# Minibinder design against RlmJ

The target is 23S rRNA (adenine(2030)-N(6))-methyltransferase RlmJ from Chromohalobacter beijerinckii.

Target sequence: MTHREASHLEAQALPDQTRRFYADGLAGLRASLPPTTPRLCVLIDPSYEIKQEYVDVATTLQAVSAKVRHAIVLIWYPLLPSGRHHDLLDAVQRSGVRKVWRSELLLHPPGDATHGMYGSGMLIFNPPWGVDTQLDDSLARVVRCLGGTATHTSQWWVPE

Starting binder sequence: MIEILKKIRKIYIEIDDNDDEEKKKIFDLIIKIYVRVVLKNDPKAKKGYLIVFSKDDDDDELEEEIIDVIREV

Backbone model:
Amino acid sequence: MTHREASHLEAQALPDQTRRFYADGLAGLRASLPPTTPRLCVLIDPSYEIKQEYVDVATTLQAVSAKVRHAIVLIWYPLLPSGRHHDLLDAVQRSGVRKVWRSELLLHPPGDATHGMYGSGMLIFNPPWGVDTQLDDSLARVVRCLGGTATHTSQWWVPE
Amino acid sequence: MIEILKKIRKIYIEIDDNDDEEKKKIFDLIIKIYVRVVLKNDPKAKKGYLIVFSKDDDDDELEEEIIDVIREV
């Protein structure tokens, strides 16, 4: 079933040089480098069901950035009471990869009543000029739309 | 952007705080915002992006939304 849907999408008219790696995830991405396109933009959004994925994503970013220095890499991660996202953040910080922007949106602060995902974050390697400011503006609109206890924070996790 | 905000609000009003699957739907819509802003600020956006999803292959909704974003920019 999943491969049927992927085959259908591959047959559709996609923008020039747009490719997908489903089921192959991080391994598929690494095997496809270097790309034939003048720009590589990657969205990494794994399930994070396995704790090792937090570290594996950081390793993948290091590999992509080393091979395709002008790549833009977006890494989504959940905010869970366990705090496992810190494994990803710490691994990225130690990796030597630079120019990594960090943005986190919380539905509510972590607390005693929190049992599930309370927010999400995005690391962006090599964001285009001005993206940090524009995302701060756009995500402030999301926070206002959500209301209540929602917040957004951002920082250069590793500056250029 | 207004349409994305309306969808986010609609889901959020009905959400169960313990339902991470529904929360991910909100975050997928927010991912669209991240991707849109990045692609709009990259002057090579229309000439050759390779987008890789490292996600459970049972959920095609984010992929369809990302394709729509790519076509818009």

All structures and outcomes here come from computational prediction, not measurement.

## 1. Y12F, G48A, L50M

Against the starting design, the first baseline, this variant loses heavily on predicted affinity. Binder Y12 originally rests on target L146, while G48 and L50 in the binder's strand only graze the target. The variant cannot be placed reliably, so contacts cannot show which replacement is responsible. None is kept.

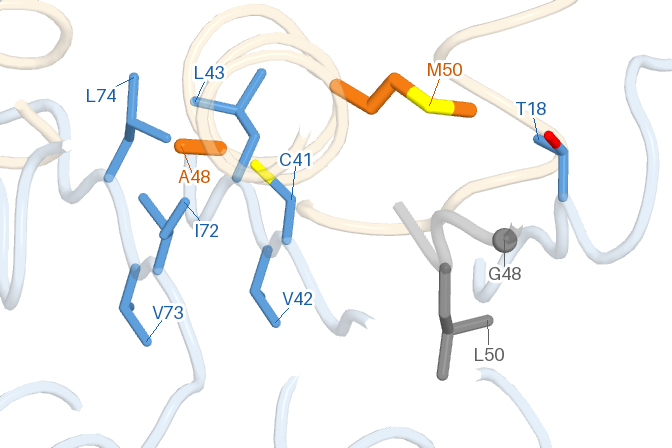
L50M and G48A laid onto the baseline pose near target C41, V42 and L43, with old side chains gray, new ones orange and target residues blue. Dashes in these pictures mark polar contacts in a single prediction; the text counts only contacts that most of the models share.

## 2. A45L, F53L

The A45L, F53L variant keeps its predicted affinity. In helix 3, the longer L45 reaches target R39 and C41. Strand residue L53 settles against target L26, L29, V42 and I44 and forms backbone hydrogen bonds with L43 and D45, where phenylalanine made only glancing contact. These additions bring no evident benefit, and the baseline stays.

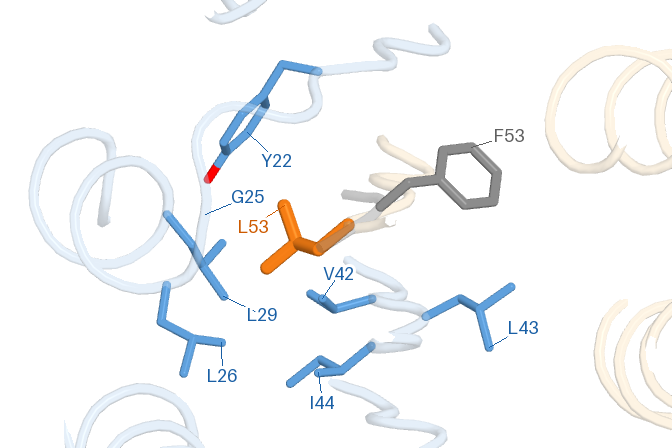
F53L among target L26, L29, V42 and I44.

## 3. F53L, K55E

With F53L and K55E, predicted affinity holds. This time binder L53 only skims the target, so its snug fit in variant 2 seems to depend on context. Loop residue 55 trades a faint approach to target D45 for a potentially repulsive position near target E53. Neither replacement is carried forward.

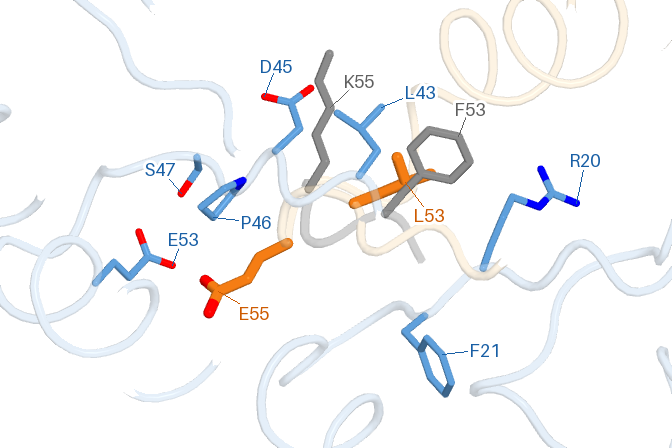
F53L and K55E near target F21, L43, D45 and E53.

## 4. L5N, N18Q

Introduced into the baseline, L5N and N18Q produce a loss in predicted binding and are dropped. In helix 1, L5 lies against target R141, V142 and C145. Polar asparagine hardly engages them, and binder M1 loses its contacts too. Loop position 18 has little contact before or after, so lost nonpolar packing at position 5 is the likelier cause.

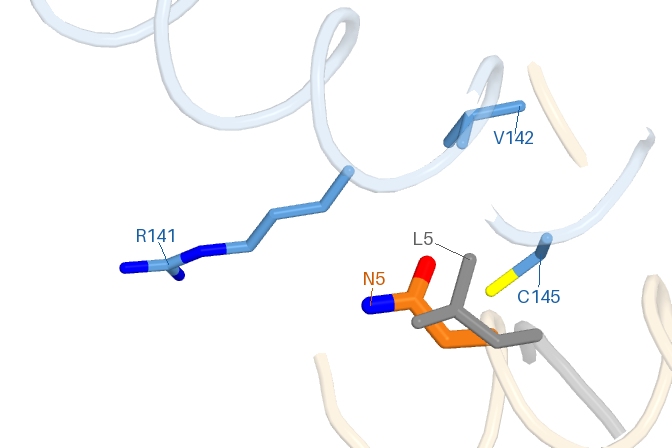
L5N beside target R141, V142 and C145.

## 5. N41D, K44R, E63D

Predictions mark N41D, K44R and E63D as probably giving a weaker binder, and the baseline stays. In helix 2, N41 touches target P128 and V131 and hydrogen-bonds to Q134. Aspartate does neither, and nearby binder V37 and V38 lose contacts. Binder R44 still meets target R39, while D63 gains a hydrogen bond to target Y22. A charge beside the nonpolar patch at position 41 may explain the loss.

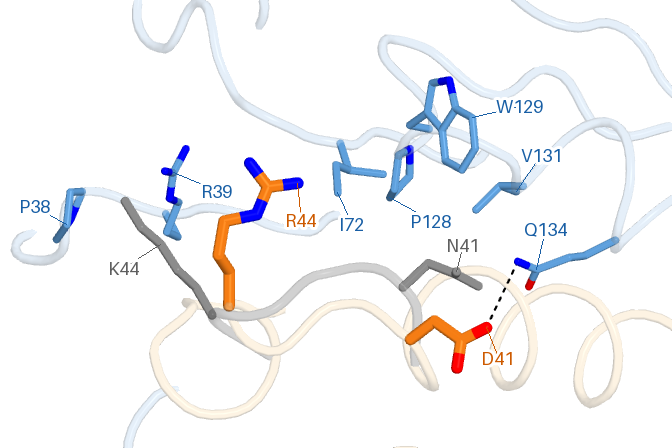
K44R and N41D with target R39, P128, V131 and Q134.

## 6. Y49I, E63Y

Against the baseline, the Y49I, E63Y variant wins on predicted affinity and becomes the new baseline. Strand position 49 moves from target L40 to T18 and C41 and adds a backbone hydrogen bond with R19. In helix 4, Y63 lies against target R19 and R20 and hydrogen-bonds to the T18 backbone, where glutamate had little contact.

Binder L50 also gains a backbone bond with target L43. Isoleucine favors extended strands and may improve this pairing, though the two replacements cannot be credited separately.

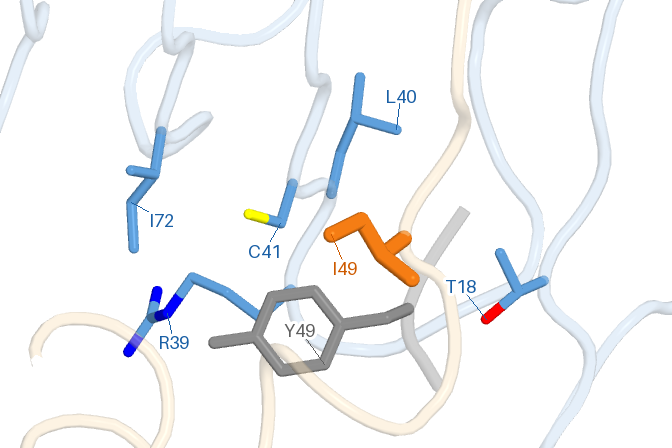
Y49I near target T18, L40 and C41.

## 7. G48N, L50Y, F53L

The G48N, L50Y, F53L variant gains predicted affinity, and all three strand replacements join the baseline. Where glycine offered little, N48 hydrogen-bonds to target T37 and the backbones of T37, R39 and C41. Binder Y50 keeps the backbone pairing with target C41 and L43, and its side chain leaves R19 and F21 for L29, L33 and V42 while retaining L40. Position 53 touches target D45 either way.

The gain plausibly comes from polar anchoring at 48 and fuller nonpolar packing at 50, although neither is isolated.

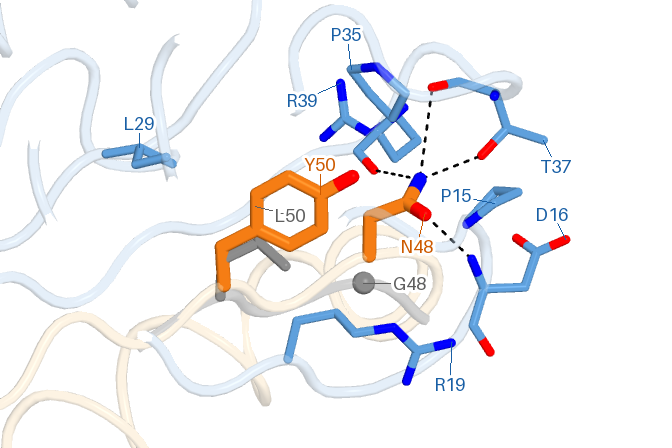
L50Y and G48N with target L29, P35, T37 and R39.

## 8. K24R, N41I, Y50R

As a result of K24R, N41I and Y50R, predicted affinity decreases sharply, and the variant is dropped. The binder adopts a different pose. Position 24 in helix 2 loses its salt bridge to target D45, R50 has no stable partner, and position 41 moves from target P128, V131 and Q134 to L107 and M117. Charged arginine probably suits the leucine-rich site at 50 poorly, but all three replacements disturb established contacts.

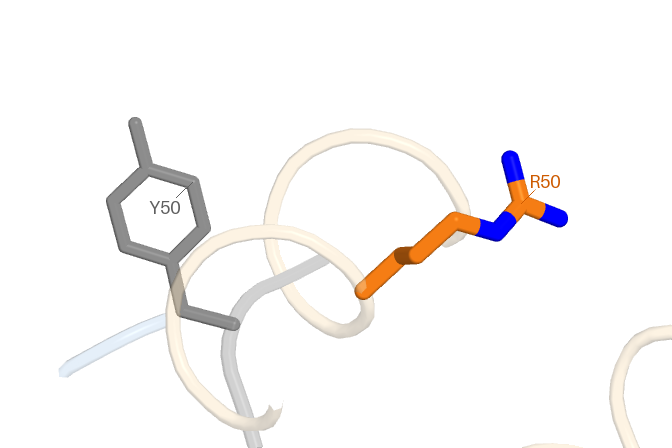
Y50R with the old binder laid onto the new pose and no target residue near enough to draw.

## 9. Y50F, D58N

Introduced into the baseline, Y50F and D58N produce no net change in predicted binding and are not kept. Binder F50 preserves tyrosine's backbone pairing and its packing against target L29, L33, L40 and V42, which suggests that the hydroxyl is dispensable. Position 58 in helix 4 has no lasting contact in either form.

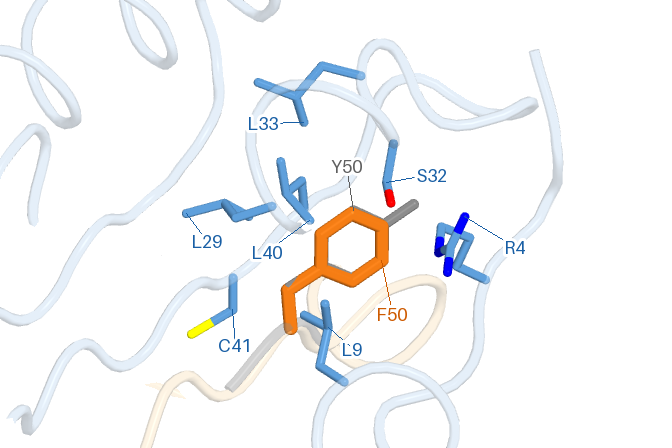
Y50F among target L29, S32, L33 and L40.

## 10. K44W, S54N

By prediction, K44W with S54N is probably a neutral change, so the baseline stands. Tryptophan in helix 3 leans on target R39 as lysine did, finding no new partner for its bulk. Loop residue N54 sits more loosely against target P46 and S47 than serine, with no apparent net cost.

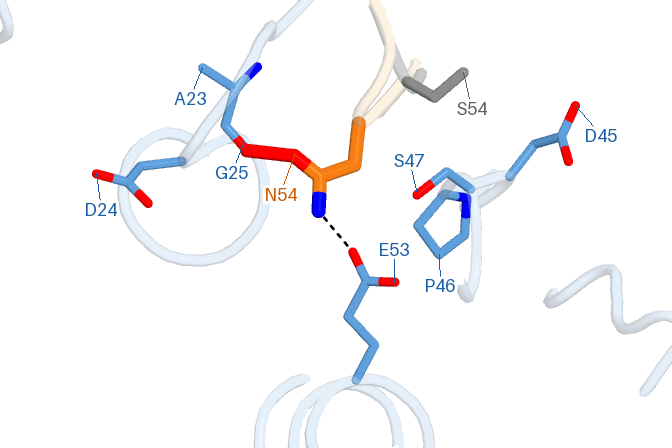
S54N near target D45, P46 and S47.

## 11. K55F, Y63R

Against the baseline, the K55F, Y63R variant loses on predicted affinity and is set aside. Neither original residue has a stable contact in this baseline. Binder F55 now reaches target A23, while R63 lies against target R20, bringing two positive charges together. That repulsion may contribute, as may the lost hydrogen bond from binder N48 to the target T37 backbone.

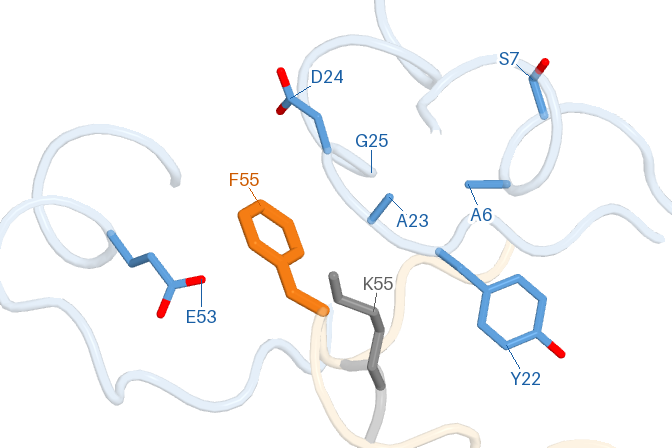
K55F beside target Y22, A23 and D24.

## 12. A45V, Y50I, S54Q

The A45V, Y50I, S54Q variant keeps its predicted affinity and is not adopted. Binder V45 fits more closely than alanine against target R39, L40 and C41, and Q54 retains serine's partners. I50 maintains the strand pairing and covers target F21, L29 and L40, although binder N48 loses some contacts. Position 50 appears to accept a branched nonpolar side chain as well as a ring.

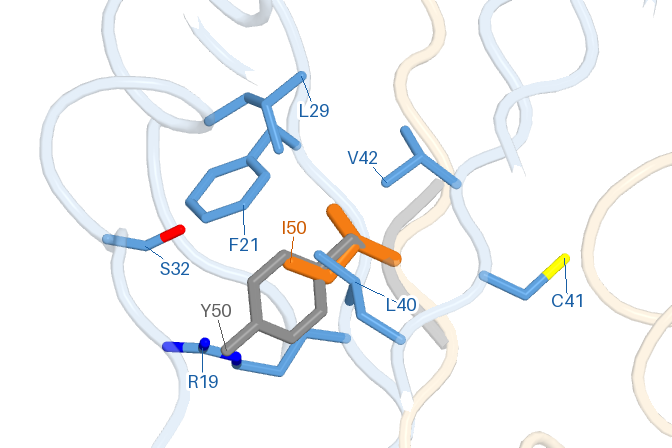
Y50I among target F21, L29 and L40.

## 13. R9K, S54N, K55E

With R9K, S54N and K55E, predicted affinity holds, leaving the baseline unchanged. In helix 1, K9 stays on target C145 and adds a hydrogen bond to its backbone. Binder N54 bonds to the target S47 backbone, and the previously free position 55 meets target Y22 and A23. Exposed hydrogen bonds may add little because water competes for them.

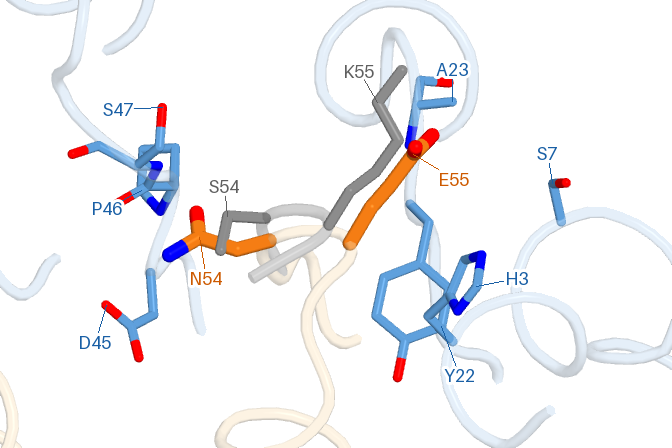
S54N and K55E with target Y22, A23 and S47.

## 14. L53Q, K55I, L62F

Introduced into the baseline, L53Q, K55I and L62F produce no net change in predicted binding. Strand position 53 leaves target D45 for R20 and a backbone bond with F21. Binder I55 merely brushes target Y22, while the larger F62 in helix 4 reaches target L43. This region seems to allow several comparable arrangements, and the baseline stays.

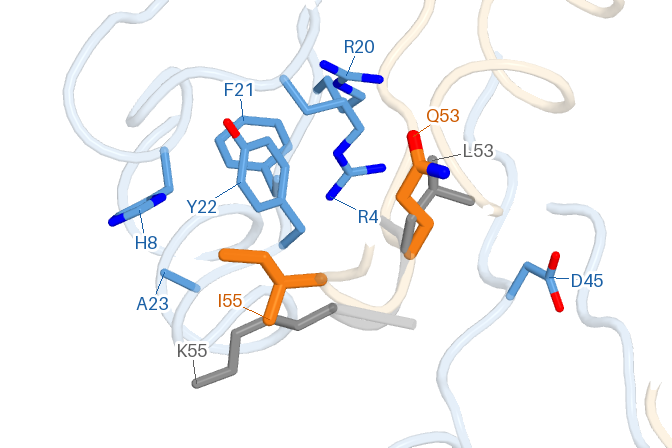
K55I and L53Q near target R20, F21, Y22 and D45.

## 15. A45S, I67L

A45S with I67L is computed to be probably neutral and is not kept. Like alanine, binder S45 only grazes target R39, C41 and I72. In helix 4, L67 finds target T18 where isoleucine had no stable partner. Both replacements are modest and appear peripheral to the interface.

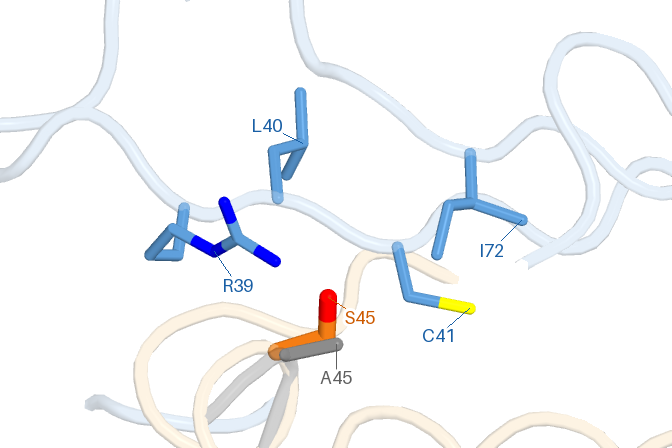
A45S near target R39, L40, C41 and I72.

## 16. I30M, I49T

The I30M, I49T variant ties with the baseline on predicted affinity and does not replace it. In helix 2, M30 keeps target L105 but gives up V142. Binder T49 hydrogen-bonds to target Q17 and T37 and pairs with the R39 and C41 backbones, where isoleucine was scarcely engaged. Losses at binder 30, 41, 42 and 48 may offset these gains.

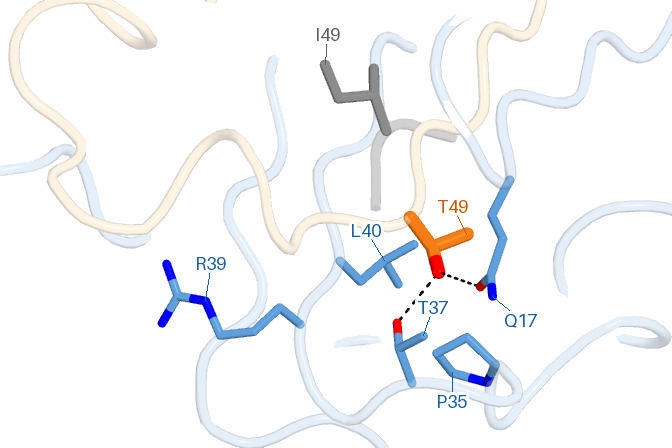
I49T near target Q17, T37 and R39, with the old binder laid onto the new pose.

## 17. K44E, S54K, K55E

The K44E, S54K, K55E variant keeps its predicted affinity, and the baseline remains. Binder E44 touches target R39 as lysine did, forming no salt bridge despite the complementary charge. K54 trades contact with target P46 for a backbone bond to D45, and E55 reaches target A23. Charge at these positions seems to have little net effect.

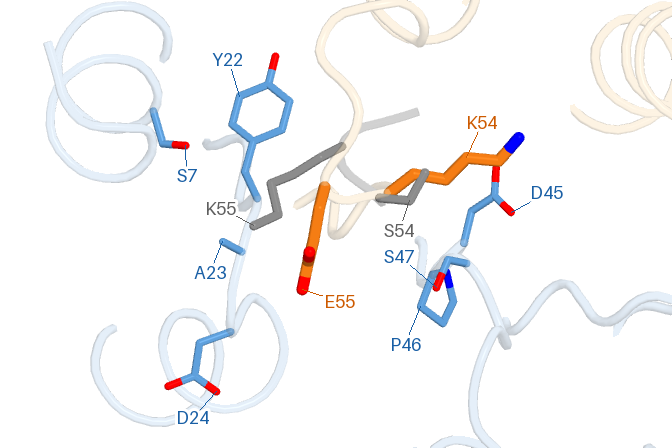
S54K and K55E with target A23, D45 and S47.

## 18. I8T, Y34N, D42A

As a result of I8T, Y34N and D42A, predicted affinity decreases, and the variant is dropped. Binder T8 loses target L146. In helix 2, N34 still touches target M122 and L135 but lacks tyrosine's reach to L139 and its hydrogen bond to S103. Loop residue A42 cannot form aspartate's salt bridge with target R39. Each smaller side chain removes an interaction, so any could contribute.

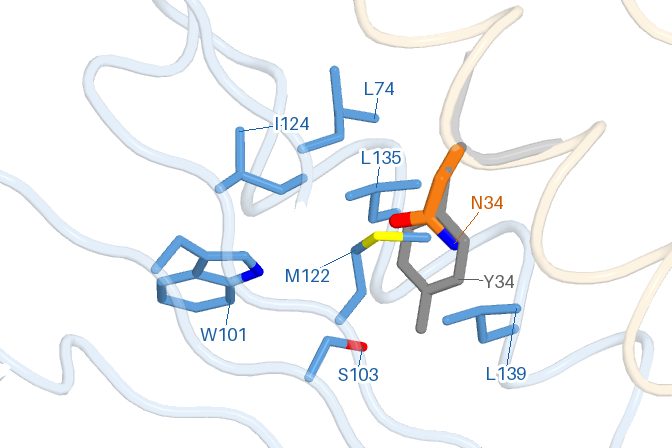
Y34N among target S103, M122, L135 and L139.

## The best design and what the target wants

The best design by predicted affinity is variant 7, which carries G48N, Y49I, L50Y, F53L and E63Y.

Final binder sequence: MIEILKKIRKIYIEIDDNDDEEKKKIFDLIIKIYVRVVLKNDPKAKKNIYIVLSKDDDDDELYEEIIDVIREV

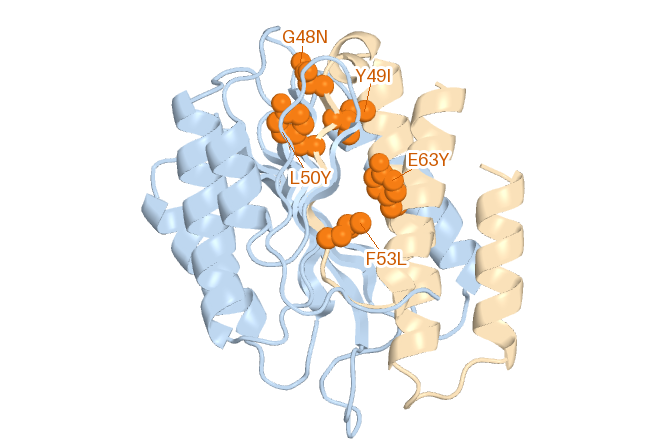
The final complex, with the target pale blue, the binder pale orange and side chains that differ from the start as orange spheres.

The predictions favor a binder strand that pairs its backbone with target C41, L43 and D45. Along it, they favor asparagine at 48 to hydrogen-bond around target T37, and a large, mostly nonpolar residue at 50, such as tyrosine, phenylalanine or isoleucine, against target L29 and L40.

Helix 2 supplies broad packing. The modelled interface favors keeping binder Y34 against target S103, M122 and L139, neutral N41 beside target Q134, and the salt bridges from binder K24 to target D45 and binder D42 to target R39. Binder F27 and I31 cover target W76, though neither is varied. In helix 1, nonpolar L5 and I8 suit the target patch around V142, C145 and L146.

Binder positions 44, 45, 53 and 54 tolerate varied side chains, and extra contacts there need not raise predicted affinity. The predictions argue against polar replacements at 5 and 8, a small residue at 34, negative charge at 41, and arginine at 50 or 63. Each of these cautions is inferred from variants with several replacements.